Student: The site on this target, a HigA family addiction module antidote protein from Pseudomonadota, includes a phenylalanine on a helix. How does a nanobody meet it?

The target sequence, possibly a single domain, is: MAILREALNGMNFDDVALAGELPPVTPGEVLREEFLAPLHMSARALARDINVPPNRITDILNGDRGITAQTALKLAGRFGTSALFWMNLQVAYDLAMAEHEITHAA

The starting nanobody, numbered sequentially like the target, is: QVQLQESGGGLVQAGGSLRLSCAKSGRGPHFLAKGWFRQAPGKEREFVAAISLITPSTNYADSVKGRFTILRDKGMNTAYLQMNSLEPEDTAVYYCAANDDNSLRAEDFDFWGQGTQVTVSS

In silico complex, binder last:
């Protein structure tokens, strides 16, 4: 669907974007922005709290590692989410990236 | 306590525009998708539009394609519905809804706001 910029009259563009203008959100971005930042929690502190190597967390935050089921269970316990929240987030991201690669690999 | 809070409703002349907002207030469940539904007097609640908070995906009912645009903020907190070229048949209570599984299907929304009235006069 084509979107006319004038149809967005009165919107604050600093905080609002059209769906097609935003890249898929990585699981690491969600972890950083929605959990660690509001709680003022470091990656090292999280790693300690859930008993994983610190580089497990920093690799997830940097987009270099996905969230596995075991990590999802630990994050759920620490943050009070379901484990399925983290798995759904990872799956949505993986599918979005795969669709983009297939569509634009030519 | 988590609540979905709609705002931006009101009275508008046919052909006019309104923008609805749906914000998450409080701490609690995190959502991966948000949507808009509407219910006119004496009619069933119907799907309007949905947007993923984490991917570029959107879904629109055929009746609003080209007139309504669903948008979101970059921080996963607020969804918007820009409604242009409004017609009297768009008169309804508009509800925000959300889920945590990133589905954009109408039947997969589990959290609901209280609604905001939109009235389009001829």
């Amino acid at each position: 669907m084509a979107i006319l910029r004038e149809a967005l009259n009165g919107m604050n563009f600093d905080d609002v974007a059209l769906a097609g203008e935003l890249p898929p959100v990585t699981p690491g971005e969600v972890l950083r922005e929605e959990f660690l930042a509001p709680l003022h929690m470091s990656a090292r502190a999280l790693a300690r709290d859930i008993n994983v190597p610190p580089n497990r967390i920093t690799d997830i935050l940097n987009g270099d590692r996905g969230i596995t089921a075991q990590t999802a269970l630990k994050l759920a316990g620490r943050f009070g989410t379901s484990a399925l929240f983290w798995m759904n987030l990872q799956v949505a991201y993986d599918l979005a990236m795969a669709e983009h690669e297939i569509t634009h690999a030519a | 306590q988590v609540q979905l809070q709609e705002s931006g409703g009101g009275l508008v002349q046919a052909g006019g525009s309104l923008r609805l907002s749906c914000a998450k207030s409080g701490r609690g469940p995190h959502f991966l998708a948000k949507g808009w539904f509407r219910q006119a007097p004496g009619k069933e609640r119907e799907f309007v539009a949905a947007i993923s908070l984490i991917t570029p995906s959107t879904n629109y009912a055929d009746s609003v394609k080209g007139r309504f645009t669903i948008l979101r903020d970059k921080g996963m907190n607020t969804a918007y519905l820009q409604m242009n070229s409004l017609e009297p048949e768009d008169t309804a209570v508009y509800y925000c809804a959300a889920n945590d599984d990133n589905s954009l299907r109408a039947e997969d929304f589990d959290f609901w706001g209280q609604g905001t009235q939109v009235t389009v006069s001829s």

Tutor: That is target F85, which binder H30 and L32 lie against. All structures here are computed, and every verdict comes from a predicted interface score rather than a measured affinity. Each mutant is compared with the parent, the best design so far.

Student: What happens with I51P and D101E together?

Tutor: The pair is expected to reduce affinity. Binder I51 in CDR2 rests on target A19, while D101 in CDR3 only grazes target N88. The mutant has no reliable pose. Proline may distort the backbone, but the two effects cannot be separated.

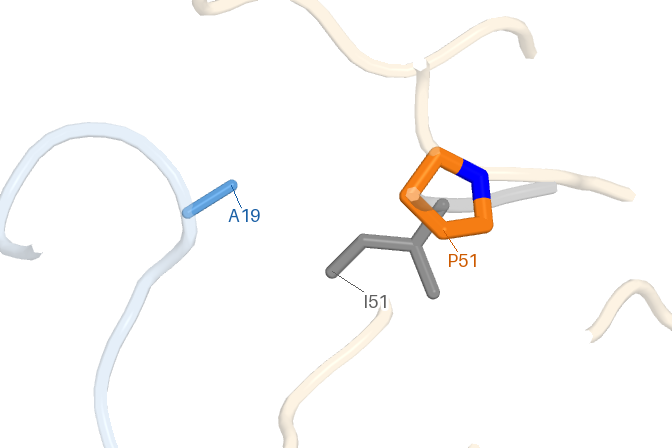
I51P is overlaid on the parent's pose near target A19, with the old side chain gray, the new one orange and target residues blue. Only one of the repeated predictions is pictured each time, with dashes for its possible hydrogen bonds; a bond that most other predictions lack is treated as absent in the text.

Student: And L32F, in CDR1?

Tutor: It is inferior by the score. Leucine sits against target F85 and N88, whereas phenylalanine yields no trustworthy pose. The ring may be too bulky there.

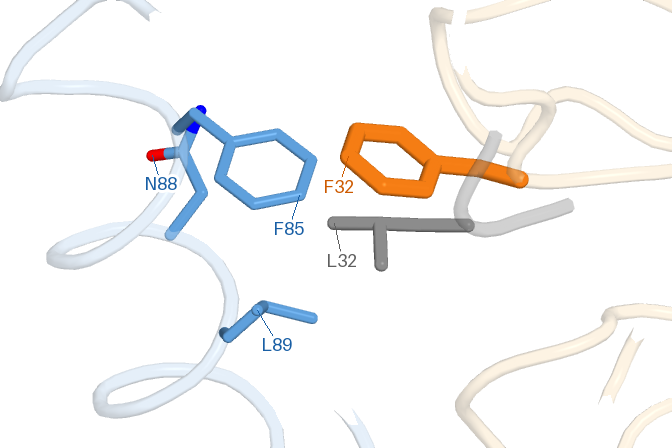
L32F is shown with target F85, N88 and L89.

Student: How about L32I?

Tutor: The score is about level, so the parent stays. Isoleucine keeps leucine's size and hydrophobicity, but its pose is uncertain, so we cannot say the contacts survive.

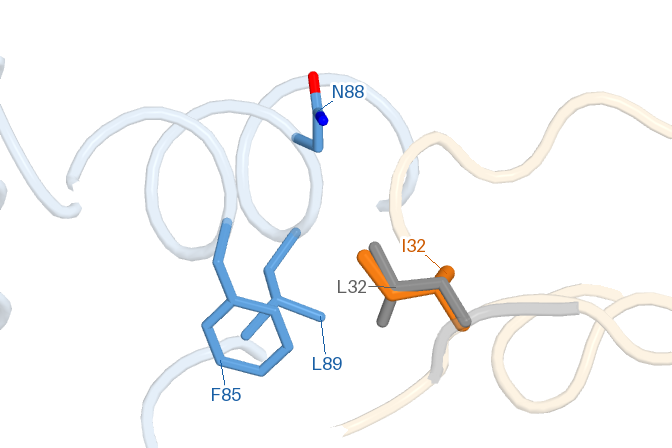
L32I appears beside target F85, N88 and L89.

Student: What about L32Q with T58S?

Tutor: Together they are expected to reduce affinity. Glutamine brings a polar amide to the position facing target F85, and serine trims a CDR2 residue that hardly reaches target A19. With no dependable pose, neither can be singled out.

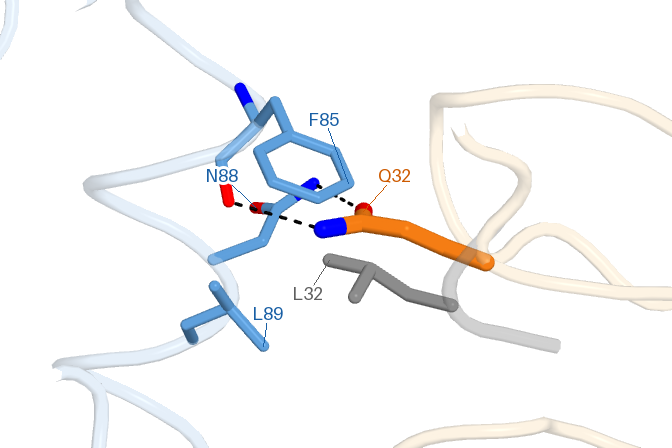
L32Q is drawn with target F85, N88 and L89.

Student: What does P56V do in CDR2?

Tutor: By the score, it is inferior. Binder P56 lies against P24 in a target loop. Valine is also small and nonpolar, but lacks the ring that restrains the backbone, and the pose becomes uncertain.

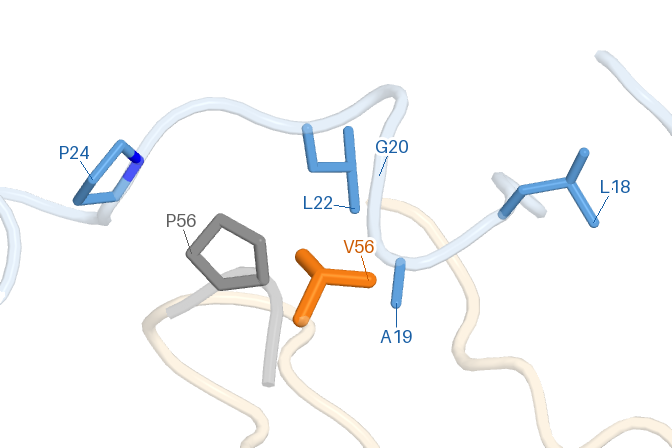
P56V is overlaid on the parent's pose near target A19, G20 and P24.

Student: And P56R?

Tutor: This too is expected to reduce affinity. A long, charged chain replaces the compact ring on target P24, and no convincing pose emerges.

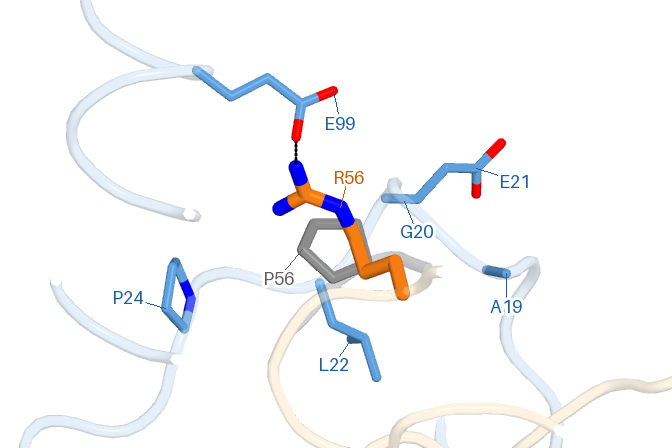
P56R is shown near target E21, P24 and E99.

Student: What about P56L?

Tutor: Leucine is also inferior by the score, again without a settled pose. Since nonpolar and charged replacements all lose, proline's shape or rigidity probably matters.

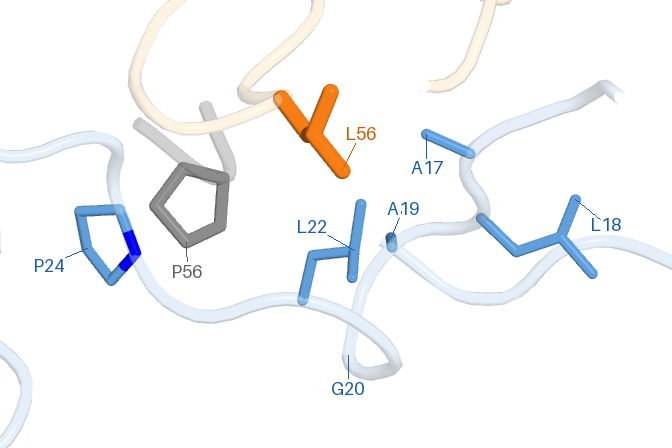
P56L appears near target A19, L22 and P24.

Student: How do H30W and I54V fare together?

Tutor: They are expected to enhance affinity, and this mutant becomes the parent. In CDR1, W30 keeps histidine's contacts with target F35 and F85 and adds T81, plausibly through its broader ring. In CDR2, V54 retains the backbone hydrogen bond to target V25 and the packing on V25 and L89, but gives up A92. Binder K74 also loses its backbone bond to target D15 and its contact with L22. The gain belongs to the pair.

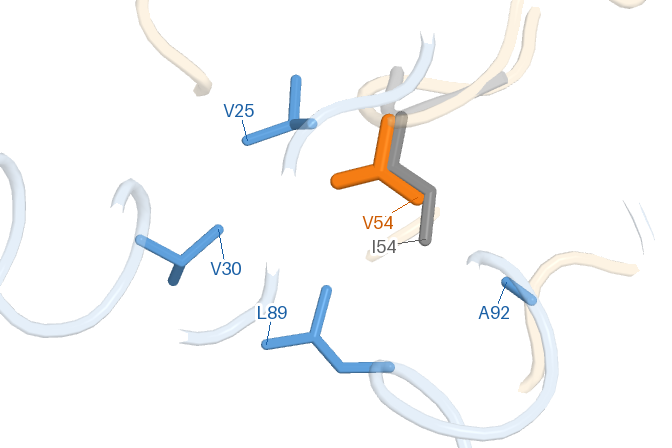
I54V is shown with target V25, V30, L89 and A92.

Student: What follows from L32M with V54I?

Tutor: That mutant is far inferior by the score. The parent's L32 touches target F85, N88 and L89, and V54 shares L89, but the mutant cannot be placed reliably. Flexible methionine and the restored isoleucine might compete for room, though either alone could be responsible.

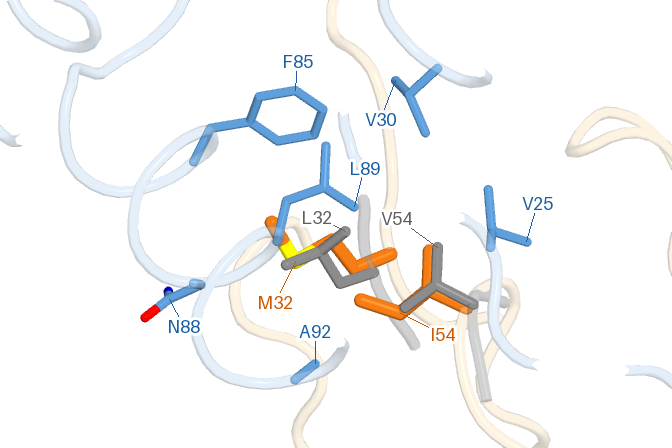
V54I and L32M are drawn with target V25, F85, N88 and L89.

Student: And D100N, in CDR3?

Tutor: Predicted affinity is essentially unchanged, so it is not kept. Asparagine preserves the backbone hydrogen bond to target N88 and adds packing on F85, while binder P56 gains target G20. The negative charge seems dispensable at this length.

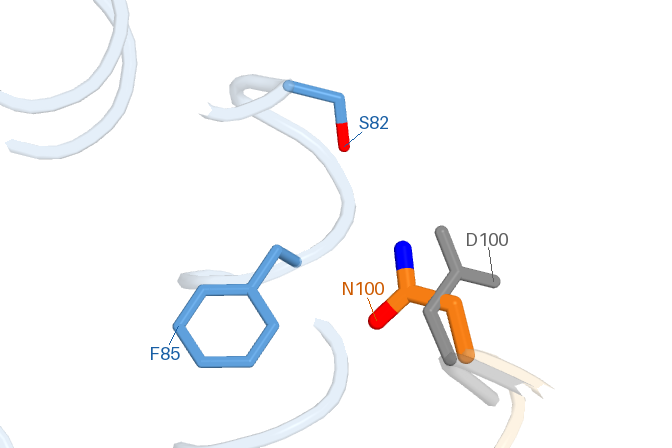
D100N appears with target S82 and F85.

Student: What about D100E?

Tutor: It is superior by the score and is carried forward. The backbone bond to target N88 remains, and a hydrogen bond to target S82 appears. Glutamate's extra methylene probably gives it the reach that aspartate and asparagine lack.

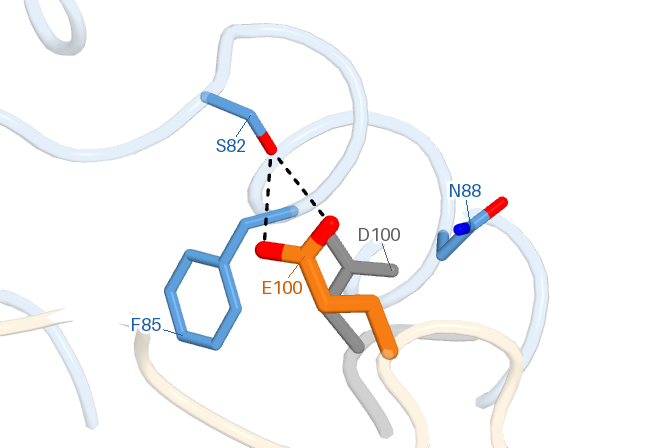
D100E is shown with target S82, F85 and N88.

Student: What does T55V do in CDR2?

Tutor: It is expected to enhance affinity and joins the parent. Threonine touches target A92, and valine touches both A92 and A96. Swapping a hydroxyl for a methyl plausibly suits these nonpolar helix residues.

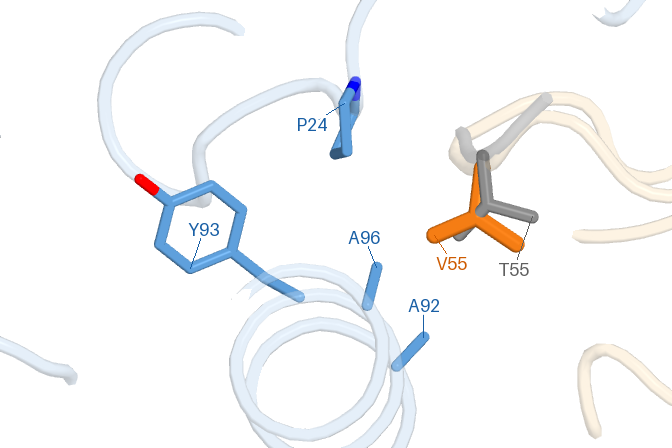
T55V is drawn with target P24, A92, Y93 and A96.

Student: And L32P with I51L?

Tutor: The score scarcely moves, and the parent stands. P32 keeps target L89 but loses F85 and N88, and L51 has no steady hold on A19. Binder W30 trades target F35 and T81 for V30, binder M76 gains V25 and E33, and P56 leaves P24. The gains may offset the losses.

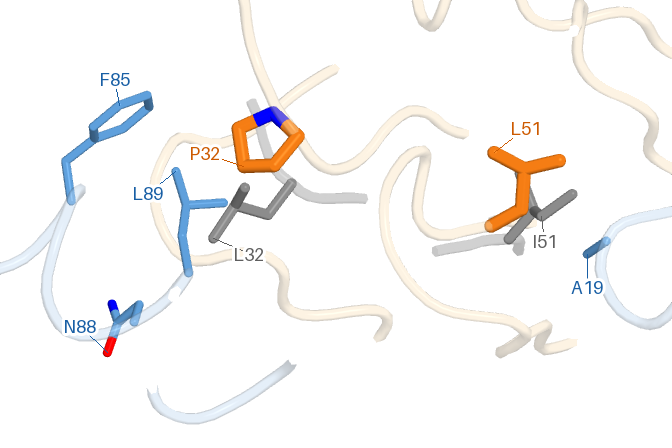
L32P and I51L appear with target A19, F85, N88 and L89.

Student: What about F31L with D101Y?

Tutor: These are expected to reduce affinity sharply. Before and after, binder position 31 in CDR1 only brushes target F85, and position 101 only brushes N88. The contacts do not explain the drop.

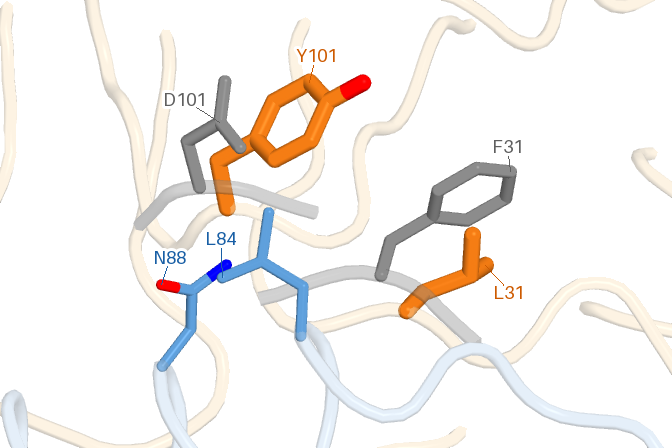
D101Y and F31L are shown near target L84 and N88.

Student: And D101L by itself?

Tutor: By the score it is superior, making it the new parent. Like aspartate, leucine hardly reaches target N88, although binder framework residues L71 and Q82 gain packing on target M11. The benefit may be indirect, perhaps through the shape of CDR3.

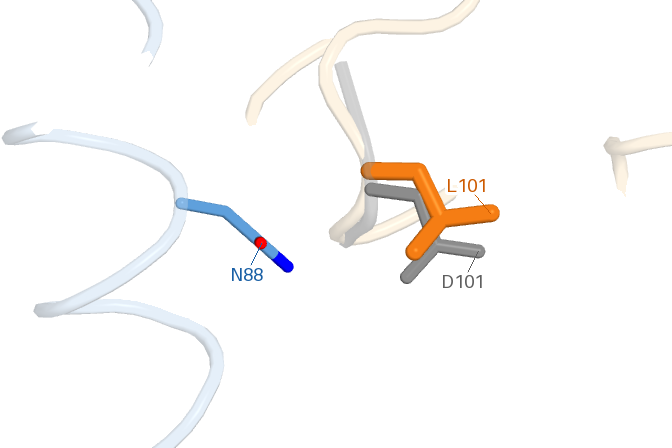
D101L is drawn beside target N88.

Student: What happens with V54G?

Tutor: It is far inferior by the score, with no credible pose. Glycine removes the side chain lying on target V25 and L89, and may loosen the backbone that bonds to V25.

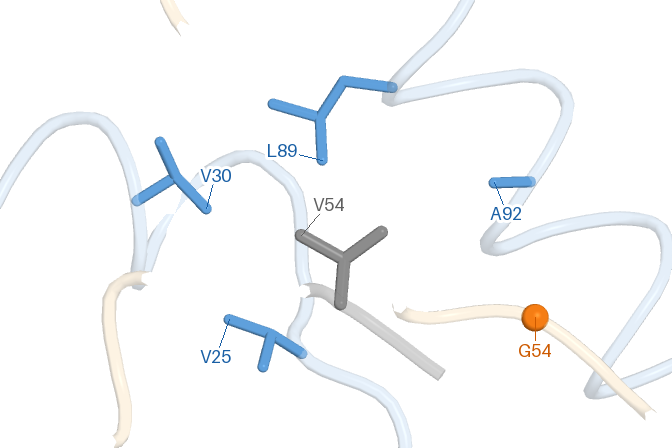
V54G is overlaid on the parent's pose near target V25 and L89.

Student: How about F31I?

Tutor: A large reduction in affinity is expected. Either residue merely skims target F85, yet binder L71 loses target M11 and binder M76 loses F85. Both mutants lacking F31 fall steeply, so its ring may support the nanobody's own loop structure.

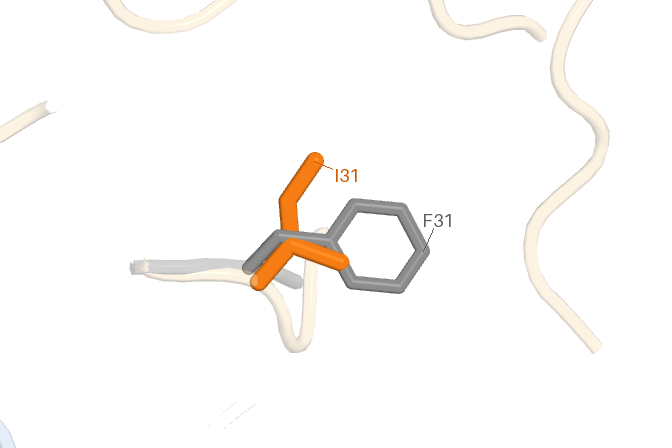
F31I is shown, with no target residue close enough to draw.

Student: And L32R?

Tutor: Arginine is far inferior by the score and leaves the pose unresolved. A long, charged side chain probably fits poorly where leucine nestles against target F85, N88 and L89.

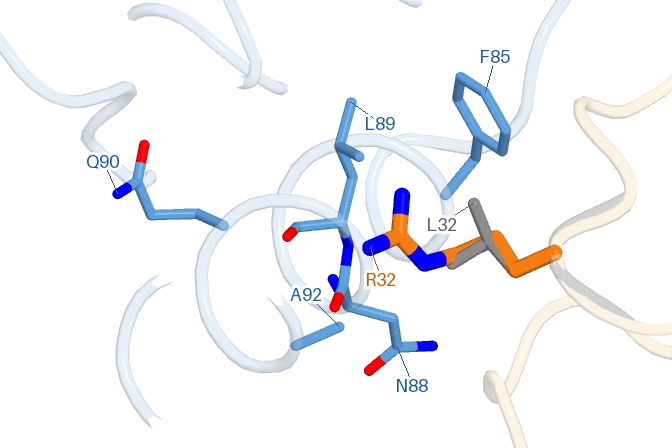
L32R is overlaid on the parent's pose near target F85, N88 and L89.

Student: What does E100L do?

Tutor: It is expected to reduce affinity greatly. The backbone bond to target N88 survives, but leucine cannot hydrogen-bond to S82. Binder L71 and M76 also lose target M11 and F85, respectively. Aspartate and asparagine lack the S82 bond too, so the size of this drop may also reflect losing polarity.

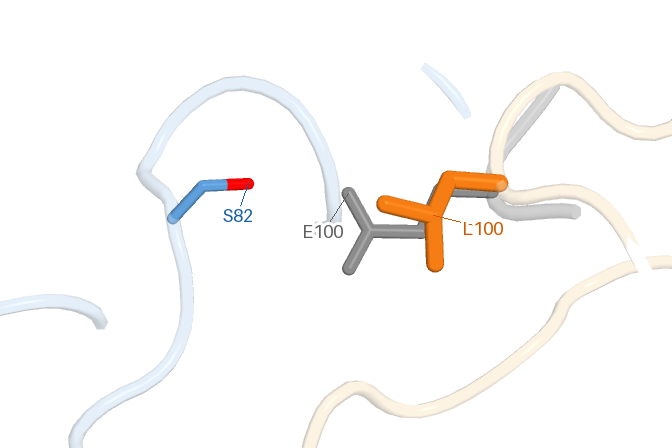
E100L appears beside target S82.

Student: Which design is best overall?

Tutor: The one carrying H30W, I54V, T55V, D100E and D101L. It is far superior to the start by the score, and its predicted interface is moderately confident.

Its sequence is: QVQLQESGGGLVQAGGSLRLSCAKSGRGPWFLAKGWFRQAPGKEREFVAAISLVVPSTNYADSVKGRFTILRDKGMNTAYLQMNSLEPEDTAVYYCAANELNSLRAEDFDFWGQGTQVTVSS

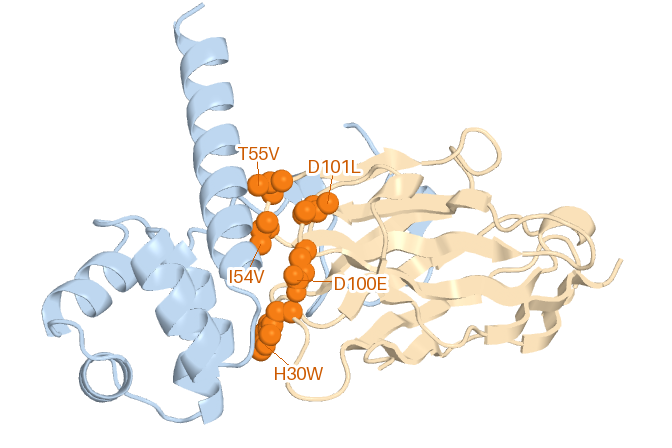
The whole final complex shows the target in pale blue, the binder in pale orange and the changed side chains as orange spheres.

Student: So what does this target want from a binder?

Tutor: The predictions favor nonpolar cover over target F35, F85, L89 and A92. That means tryptophan at binder position 30 paired with valine at 54, a leucine-sized residue at 32 and valine at 55, with proline at 56 against target P24. At 100 they favor glutamate, long and polar enough to bond to target S82 while its backbone holds N88. F31 and L101 are preferred despite little direct contact.

The framework, untested by these mutations, also carries the modelled interface. Binder R72 and N84 hydrogen-bond to the target backbone at A17 and A7, R19, L71 and Q82 cover target M11, and M76 lies on target V30, E34 and F85.

The predictions argue against phenylalanine or arginine at binder position 32, glycine at 54, leucine at 100, and replacing F31 or P56.